Minibinder variants against a Microbacteriaceae glyoxalase-family protein

The target is a glyoxalase/bleomycin resistance/dioxygenase family protein from Microbacteriaceae, or possibly one domain of it.

Target sequence: MGSPLVSDVAHSGLTVADLDDALELWCAGLGFTLERTFTLDADVTVATTGVQEAVVRAAMVTLGPHRIELLQYDPARTPESVGSPAILGTVHIALTVADIDRALELCAAHGWRPVGAPHRMTEGARAGTRIIYLEGVLGGFLELIAPPQLP

The site on the target spans a helix (D20, L23, E24, C27, A28), strand residues (T33, L34, E35, T37, T39, R57) and loop residues (D18, G31, F32). The binder is a 77-residue minibinder.

Starting design: MVIDEELSRALIERARRIFARPGEEFEVLRAKLVRKSEDNYYFVIVYRLRKGGEVREVEVQYSRRTLERVRRAVEAR

Here is the predicted structure of the unmutated complex.
């Protein structure tokens, strides 16, 4: 038996319009810790991502064992539409929150709009859990999950 | 862009507010403007966070857009 080919999930990547604004949301707002920052010049960017004529500013933010890599490409590449979570290939990041109303407020201030009111699950293992997706005004998706509060 | 003491202090206070957690001691090790050209510059802060016996040192850069936004906020006061 050899070691598995994949040894870890190193991080989830999220491309943002403004890294400084994203760090305010993720660190000050959502309680992640800034681990490090780095940059990729244009030669490295094209070699690793295929994106031409762009530089990247990036930050690694962490919460427990989880790492989120926030990336800002310059120049920015805005989508033609915000898309839908139903489109093949779409990924999202789900965050467990104690206070979903507070989280909604913070996320909205940074361009993450809920697709509706949080929905309360009524059956199954997740009964009582409140869930809602957020869409970024410039694309992308997050999900907020609030477990039932204990008495 | 000229970085005076008031702007530098405001940028450092912004970094403390965003990156320091409750109970962490925040110390700036270096703070300077890095200029590549007239229109290509950023402000670098290297800071240390200490909590109990654990120590972390982190570098953050503030873009020109962020520098200008903070400067306007400082000047409006």
């Amino acid at each position: 038996m050899g070691s598995p080919l994949v040894s870890d999930v190193a991080h989830s990547g999220l491309t943002v319009a403004d890294l400084d604004d994203a760090l305010e949301l993720w660190c000050a707002g959502l309680g992640f810790t800034l681990e490090r920052t780095f940059t990729l010049d244009a030669d490295v960017t094209v070699a690793t991502t295929g994106v031409q004529e762009a530089v990247v500013r990036a930050a690694m933010v962490t919460l427990g064992p989880h790492r989120i890599e926030l990336l800002q490409y310059d120049p920015a590449r805005t989508p033609e539409s915000v898309g839908s979570p139903a489109i093949l290939g779409t990924v999202h990041i789900a965050l467990t929150v104690a206070d979903i109303d507070r989280a909604l407020e913070l996320c909205a201030a940074h361009g993450w709009r809920p697709v509706g009111a949080p929905h309360r699950m009524t059956e199954g293992a997740r009964a009582g859990t409140r869930i809602i997706y957020l869409e970024g005004v410039l694309g992308g998706f997050l999900e907020l999950i609030a477990p039932p509060q204990l008495p | 862009m000229v970085i005076d003491e008031e702007l530098s202090r405001a940028l450092i206070e912004r970094a403390r507010r965003i990156f320091a957690r409750p109970g962490e001691e925040f110390e700036v090790l270096r703070a300077k403007l890095v200029r590549k050209s007239e229109d290509n510059y950023y402000f670098v802060i290297v800071y240390r966070l200490r909590k109990g016996g654990e120590v972390r040192e982190v570098e953050v850069q503030y873009s020109r857009r962020t520098l200008e936004r903070v400067r306007r906020a400082v000047e409006a006061r």

All structures and outcomes here come from computation, and none has been checked by measurement. Each trial makes one or two substitutions in the baseline, the best design up to that point, beginning with the starting design.

1. With V58D/V70L, the binder is predicted to grip the target far worse. In the baseline, V58 on the binder's third strand rests against target L34, while V70 in its second helix has no lasting target contact. The variant cannot be placed reliably on the target. A carboxylate beside a leucine is a plausible cause, although the two substitutions are not tested separately.

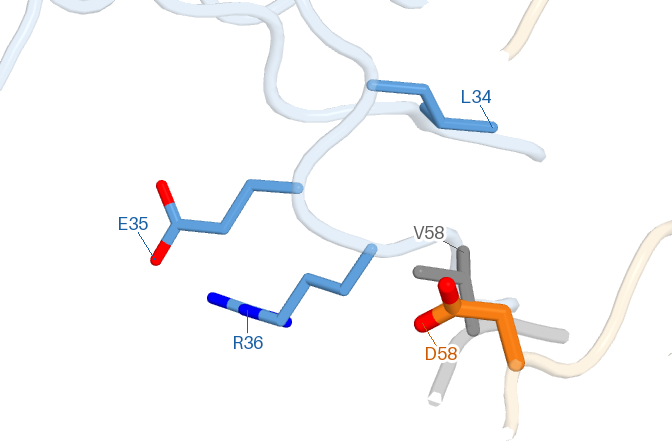
V58D beside target L34, E35 and R36, with the old side chain in gray, the new one in orange and target residues in blue. Each close-up shows one of several predicted models, with close polar atoms joined by dashes; the description keeps to bonds found in a majority of the models.

2. Relative to the baseline, R14Y is expected to bind far worse. R14, in the binder's first helix, forms a salt bridge with target E24, and the tyrosine variant has no dependable binding mode. Tyrosine can donate a hydrogen bond but carries no positive charge, so the lost charge pairing probably explains the result.

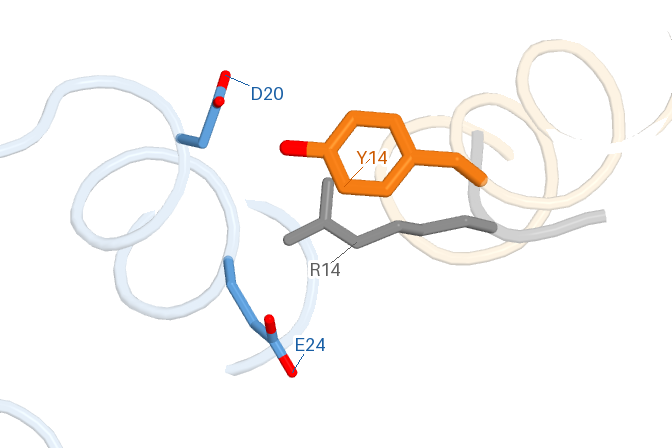
R14Y shown with target D20 and E24.

3. Under R21V, the computed affinity moves sharply downward. Binder R21 reaches from a loop to hydrogen-bond with the backbone of target C27 and F32. With valine, the arrangement of the complex becomes uncertain. A short, branched hydrocarbon has no donor for backbone carbonyls, which likely leaves this loop without its anchor.

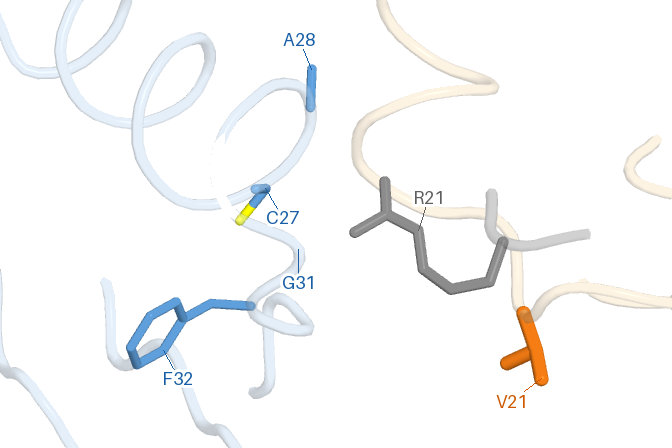
R21V with target C27, A28, G31 and F32.

4. The takeaway for E59H is that predicted binding deteriorates severely. E59, on the binder's third strand, makes a backbone hydrogen bond to target T37, and the variant finds no convincing position on the target. Histidine could in principle make the same backbone bond, so the contacts do not explain the loss.

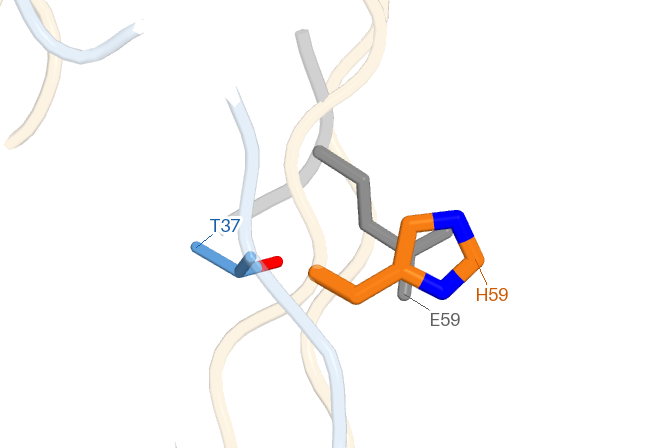
E59H near target T37, with the variant laid onto the baseline's pose.

5. In the model, T66G appears to compromise binding heavily. T66, in the binder's second helix, both hydrogen-bonds to target D20 and lies against it. No trustworthy complex emerges with glycine. It has no side chain for either interaction and also tends to destabilize helices, and both effects may contribute.

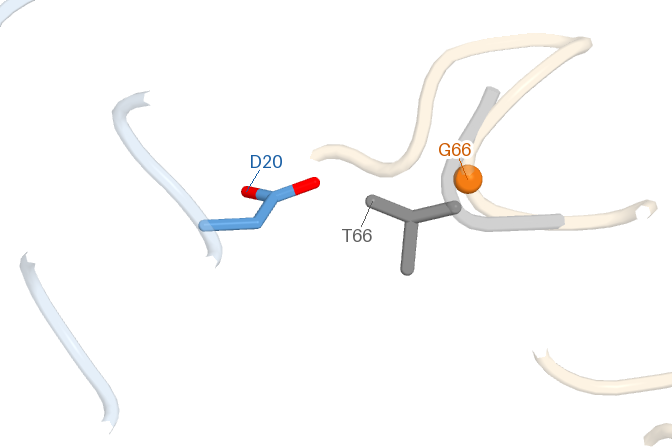
T66G and target D20, with the variant superimposed on the baseline's pose.

6. With Y47L, the binder's modelled grip on the target is much weaker. Y47, on the binder's second strand, only grazes target L34, yet the leucine variant has no well-defined placement. So slight a contact hardly accounts for the result. The aromatic ring may instead support the binder's own fold beneath the interface.

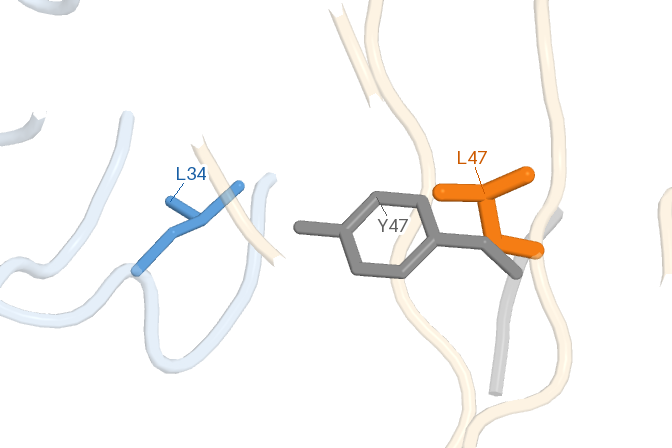
Y47L next to target L34.

7. Compared with the baseline, V60L/R69E is predicted to bind far worse. Binder V60, on the third strand, sits against target L34, and binder R69, in the second helix, brushes target D18. The variant's position is unresolved. Leucine gives up the beta-branching that suits a strand, and glutamate brings negative charge near an aspartate, so either or both could be responsible.

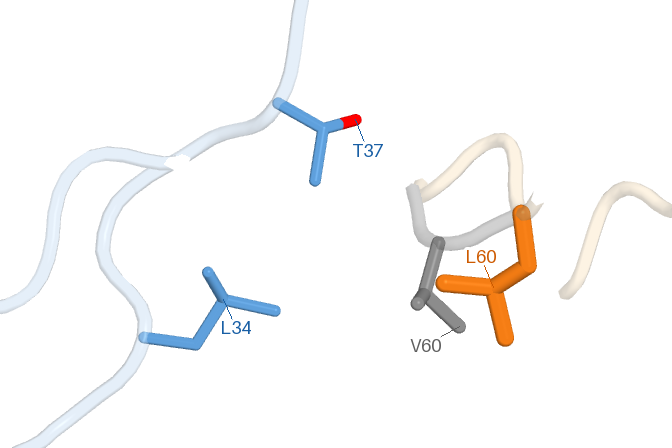
V60L with target L34 and T37, the variant overlaid on the baseline's pose.

8. Under R56M, the expected affinity drops steeply. R56, on the binder's third strand, hydrogen-bonds to the backbone of target L34, and the methionine variant yields no reliable complex. Methionine is also long and flexible but has no side-chain donor, which suggests that the polar, charged tip of arginine is what counts here.

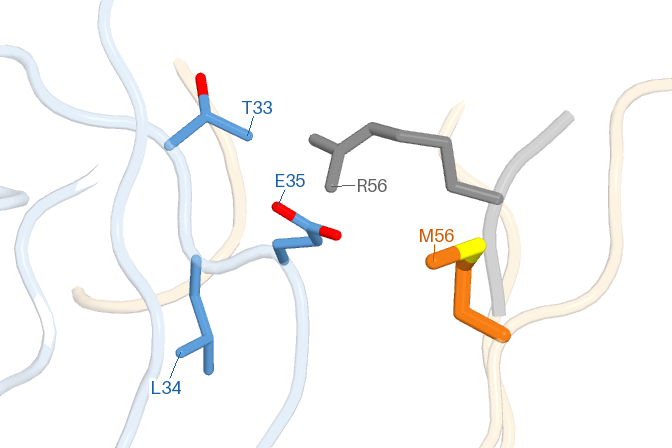
R56M with target T33, L34 and E35, the variant laid onto the baseline's pose.

9. For R21L/V60T, the upshot is that computed binding deteriorates badly. In the baseline, the binder's loop residue R21 bonds to the backbone of target C27 and F32, and its strand residue V60 meets target L34. The variant has no clear binding mode. Leucine, like valine in trial 3, cannot replace those hydrogen bonds, while threonine puts a hydroxyl into a nonpolar contact. Their shares in the loss are unknown.

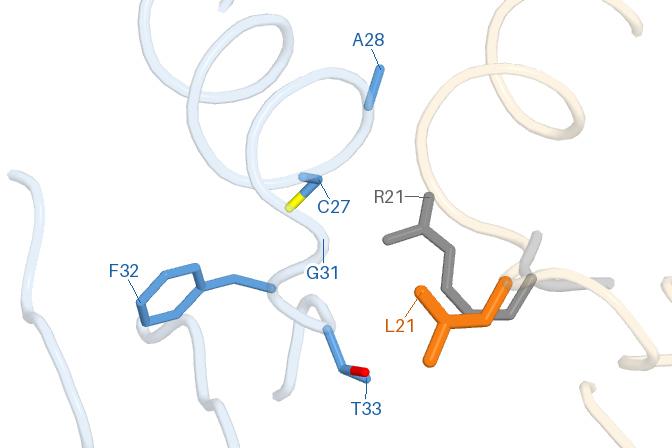
R21L with target C27, A28, G31, F32 and T33.

10. Per the prediction, I18L appears to compromise binding greatly. I18, in the binder's first helix, nestles against target E24 and A28, and with leucine the binder cannot be positioned with confidence. The two side chains match in size and differ in where they branch, so this contact seems to depend on shape as well as hydrophobicity.

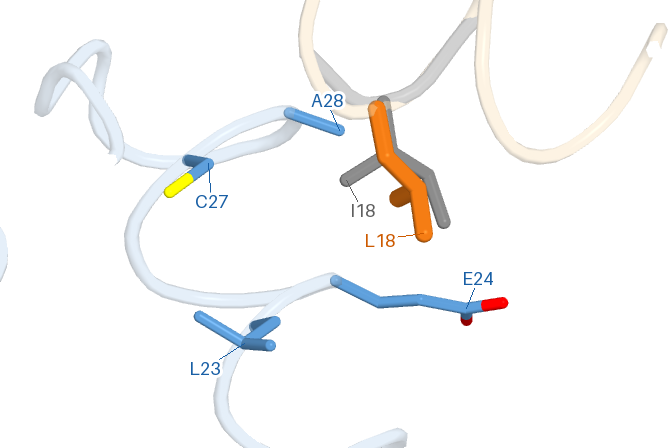
I18L with target L23, E24, C27 and A28.

11. With R21K, the binder is predicted to grip the target better. Arginine in this binder loop hydrogen-bonds to the backbone of target C27 and F32. Lysine keeps the bond to F32, trades C27 for G31 and also lies along target T33. Unlike valine or leucine, it retains a charged donor on a long chain, and its compact tip may fit the target's loop better than arginine's broad one. R21K is carried into the baseline.

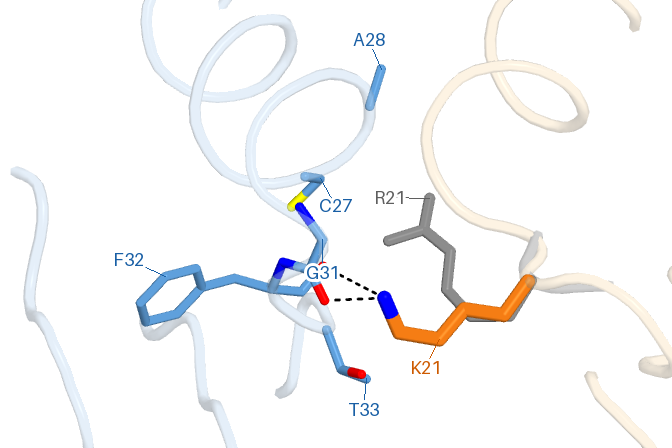
R21K with target C27, A28, G31, F32 and T33.

12. Relative to this baseline, R17L is expected to bind much worse. R17 is the second arginine in the binder's first helix to form a salt bridge with target E24. The leucine variant has no credible placement, even with binder R14 still present. Together with trial 2, this suggests that neither arginine can cover for the other.

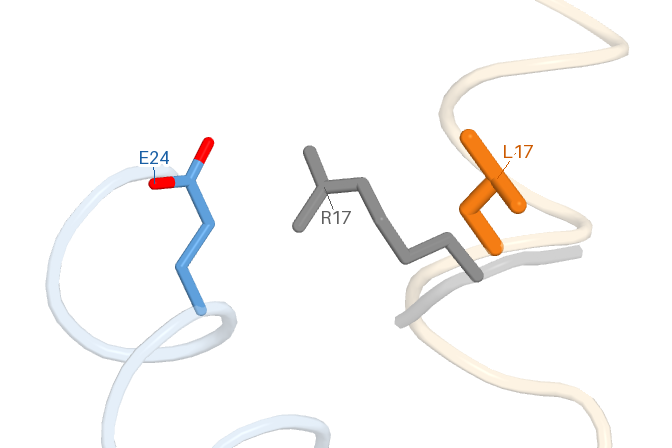
R17L beside target E24.

13. Under R14Y/F19D, the modelled affinity falls a long way. In the binder's first helix, R14 pairs with target E24 and F19 covers the hydrophobic patch of target L23, C27 and L34. No dependable complex is obtained. Burying aspartate against that patch should be costly, but R14Y alone is already very damaging in trial 2, so the effect of F19D cannot be separated out.

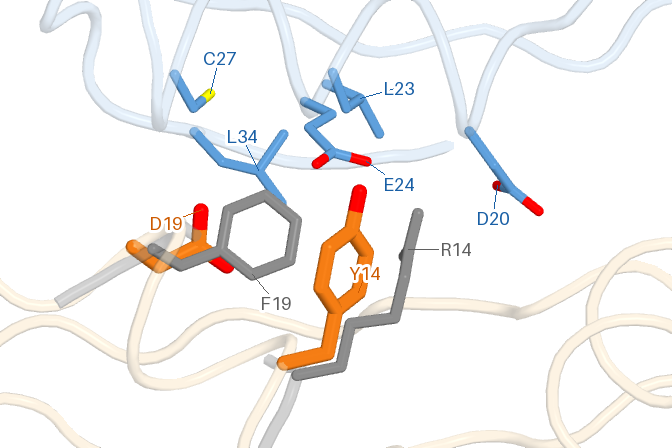
R14Y/F19D with target D20, L23, E24, C27 and L34, the variant overlaid on the baseline's pose.

14. The takeaway for T66I is a large deterioration in predicted binding. Isoleucine in the binder's second helix still presses against target D20, but threonine's hydrogen bond to it is gone. Glycine in trial 5 and isoleucine differ widely in size and both lack the hydroxyl, which points to that hydrogen bond as the important feature.

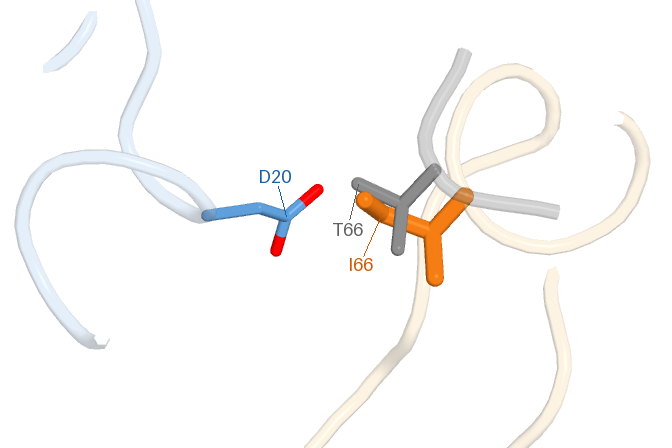
T66I next to target D20.

15. In the model, V60I/L67I appears to boost binding. On the binder's third strand, V60 rests on target L34, whereas I60 lightly touches target L23, L34 and T37. Binder position 67, in the second helix, has no persistent target contact before or after. Elsewhere, binder Y42 now lies against target R57, and binder Y62 against target D20. Isoleucine keeps valine's beta-branching and adds a carbon, which may subtly reseat the binder, but neither substitution can be credited alone. Both join R21K in the baseline.

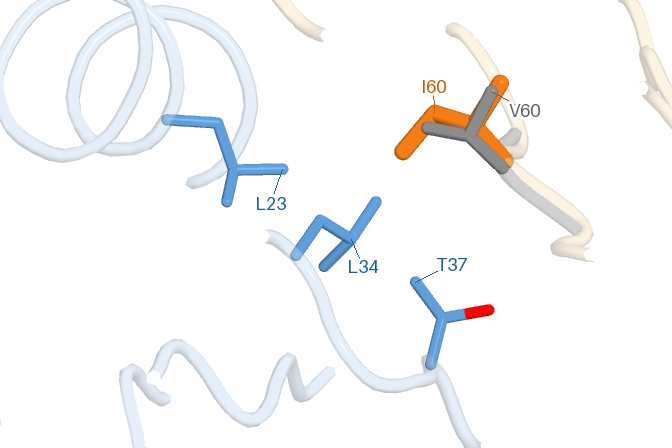
V60I with target L23, L34 and T37.

16. With R14N/E59H, the binder's computed hold on the target is far weaker. The baseline has the salt bridge from binder R14 to target E24 and the backbone bond from binder E59 to target T37, while the variant's placement is uncertain. Asparagine is short and neutral, so it cannot form the bridge. However, E59H alone fares badly in trial 4 and could be enough to cause the drop.

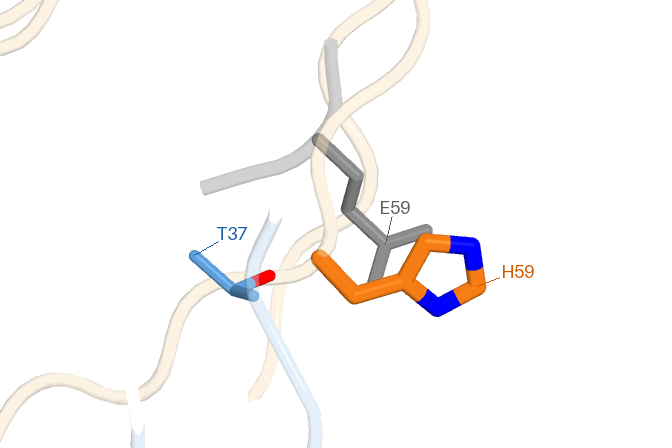
E59H near target T37, with the double variant superimposed on the baseline's pose.

17. Against the baseline, I60R is predicted to bind far worse. Binder I60 sits at the edge of contact with target L23, L34 and T37, and the arginine variant settles into no convincing complex. These surroundings are largely nonpolar and probably offer neither room nor a charge partner for a long, cationic side chain.

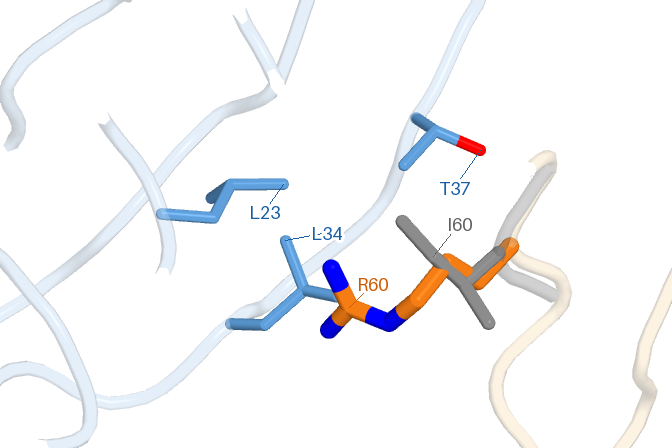
I60R with target L23, L34 and T37, the variant laid onto the baseline's pose.

18. Under Y62I, the predicted affinity moves upward. Y62, on the binder's third strand, leans on target D20, whereas isoleucine only just reaches it. A lighter contact does not itself explain the gain. Isoleucine may stabilize the strand, or removing the ring may leave target D20 better placed for its polar partners, binder S63 and T66. Y62I is kept.

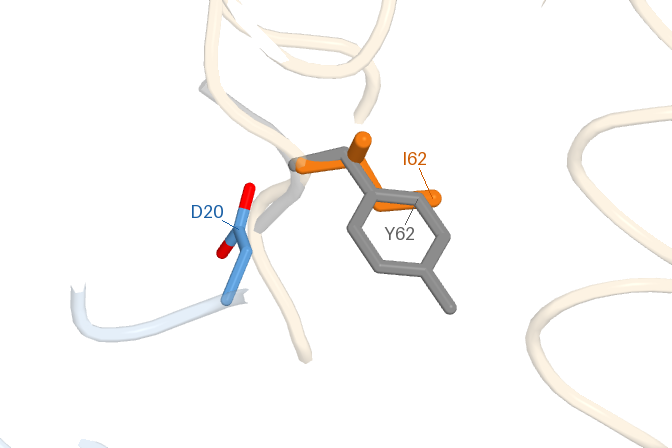
Y62I beside target D20.

The best design overall is the starting design with R21K/V60I/Y62I/L67I, and it is predicted to bind far better than the start, with a confidently modelled interface.

Final design: MVIDEELSRALIERARRIFAKPGEEFEVLRAKLVRKSEDNYYFVIVYRLRKGGEVREVEIQISRRTIERVRRAVEAR

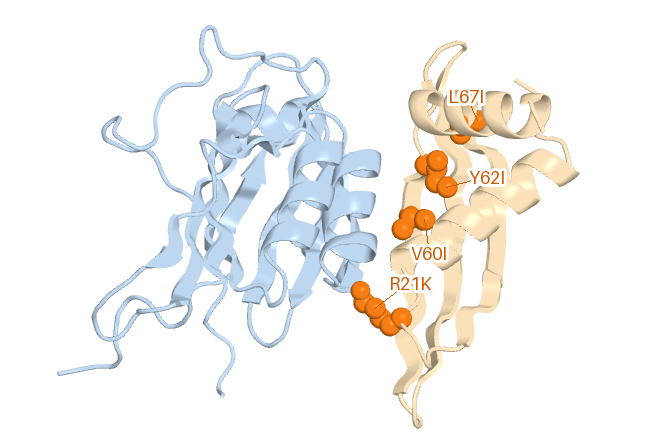
The whole final complex, with the target in pale blue, the binder in pale orange and the R21K/V60I/Y62I/L67I side chains as orange spheres.

The predictions favor a binder that meets the target's acidic residues with positive charges and hydroxyls. Binder R14 and R17 both pair with target E24, and binder S63 and T66 hydrogen-bond to target D20. In the final design, binder R65 also forms a salt bridge with target D18, though no trial tests it. The target's exposed backbone appears to suit long, positively charged donors: lysine at binder position 21 for target G31 and F32, and arginine at binder position 56 for target L34.

The nonpolar part of the site appears to need closely fitted hydrophobic side chains. Binder I18 lies against target E24 and A28, binder F19 covers target L23, C27 and L34, and binder V58 also meets target L34. Along the binder's third strand, the favored design has nonpolar, beta-branched residues at 58, 60 and 62, with I60 tested only alongside I67. Between them, binder E59 and Q61 make backbone hydrogen bonds to target T37 and R57, and binder Y42 adds packing against that arginine.

The predictions argue against neutral replacements for the binder's basic residues at 14, 17, 21 and 56, against losing the hydroxyl at 66, and against charge facing the hydrophobic patch, most clearly at 60 and possibly at 19 and 58. Substitutions that look harmless also call for care, since I18L, Y47L and E59H each carry a large predicted cost.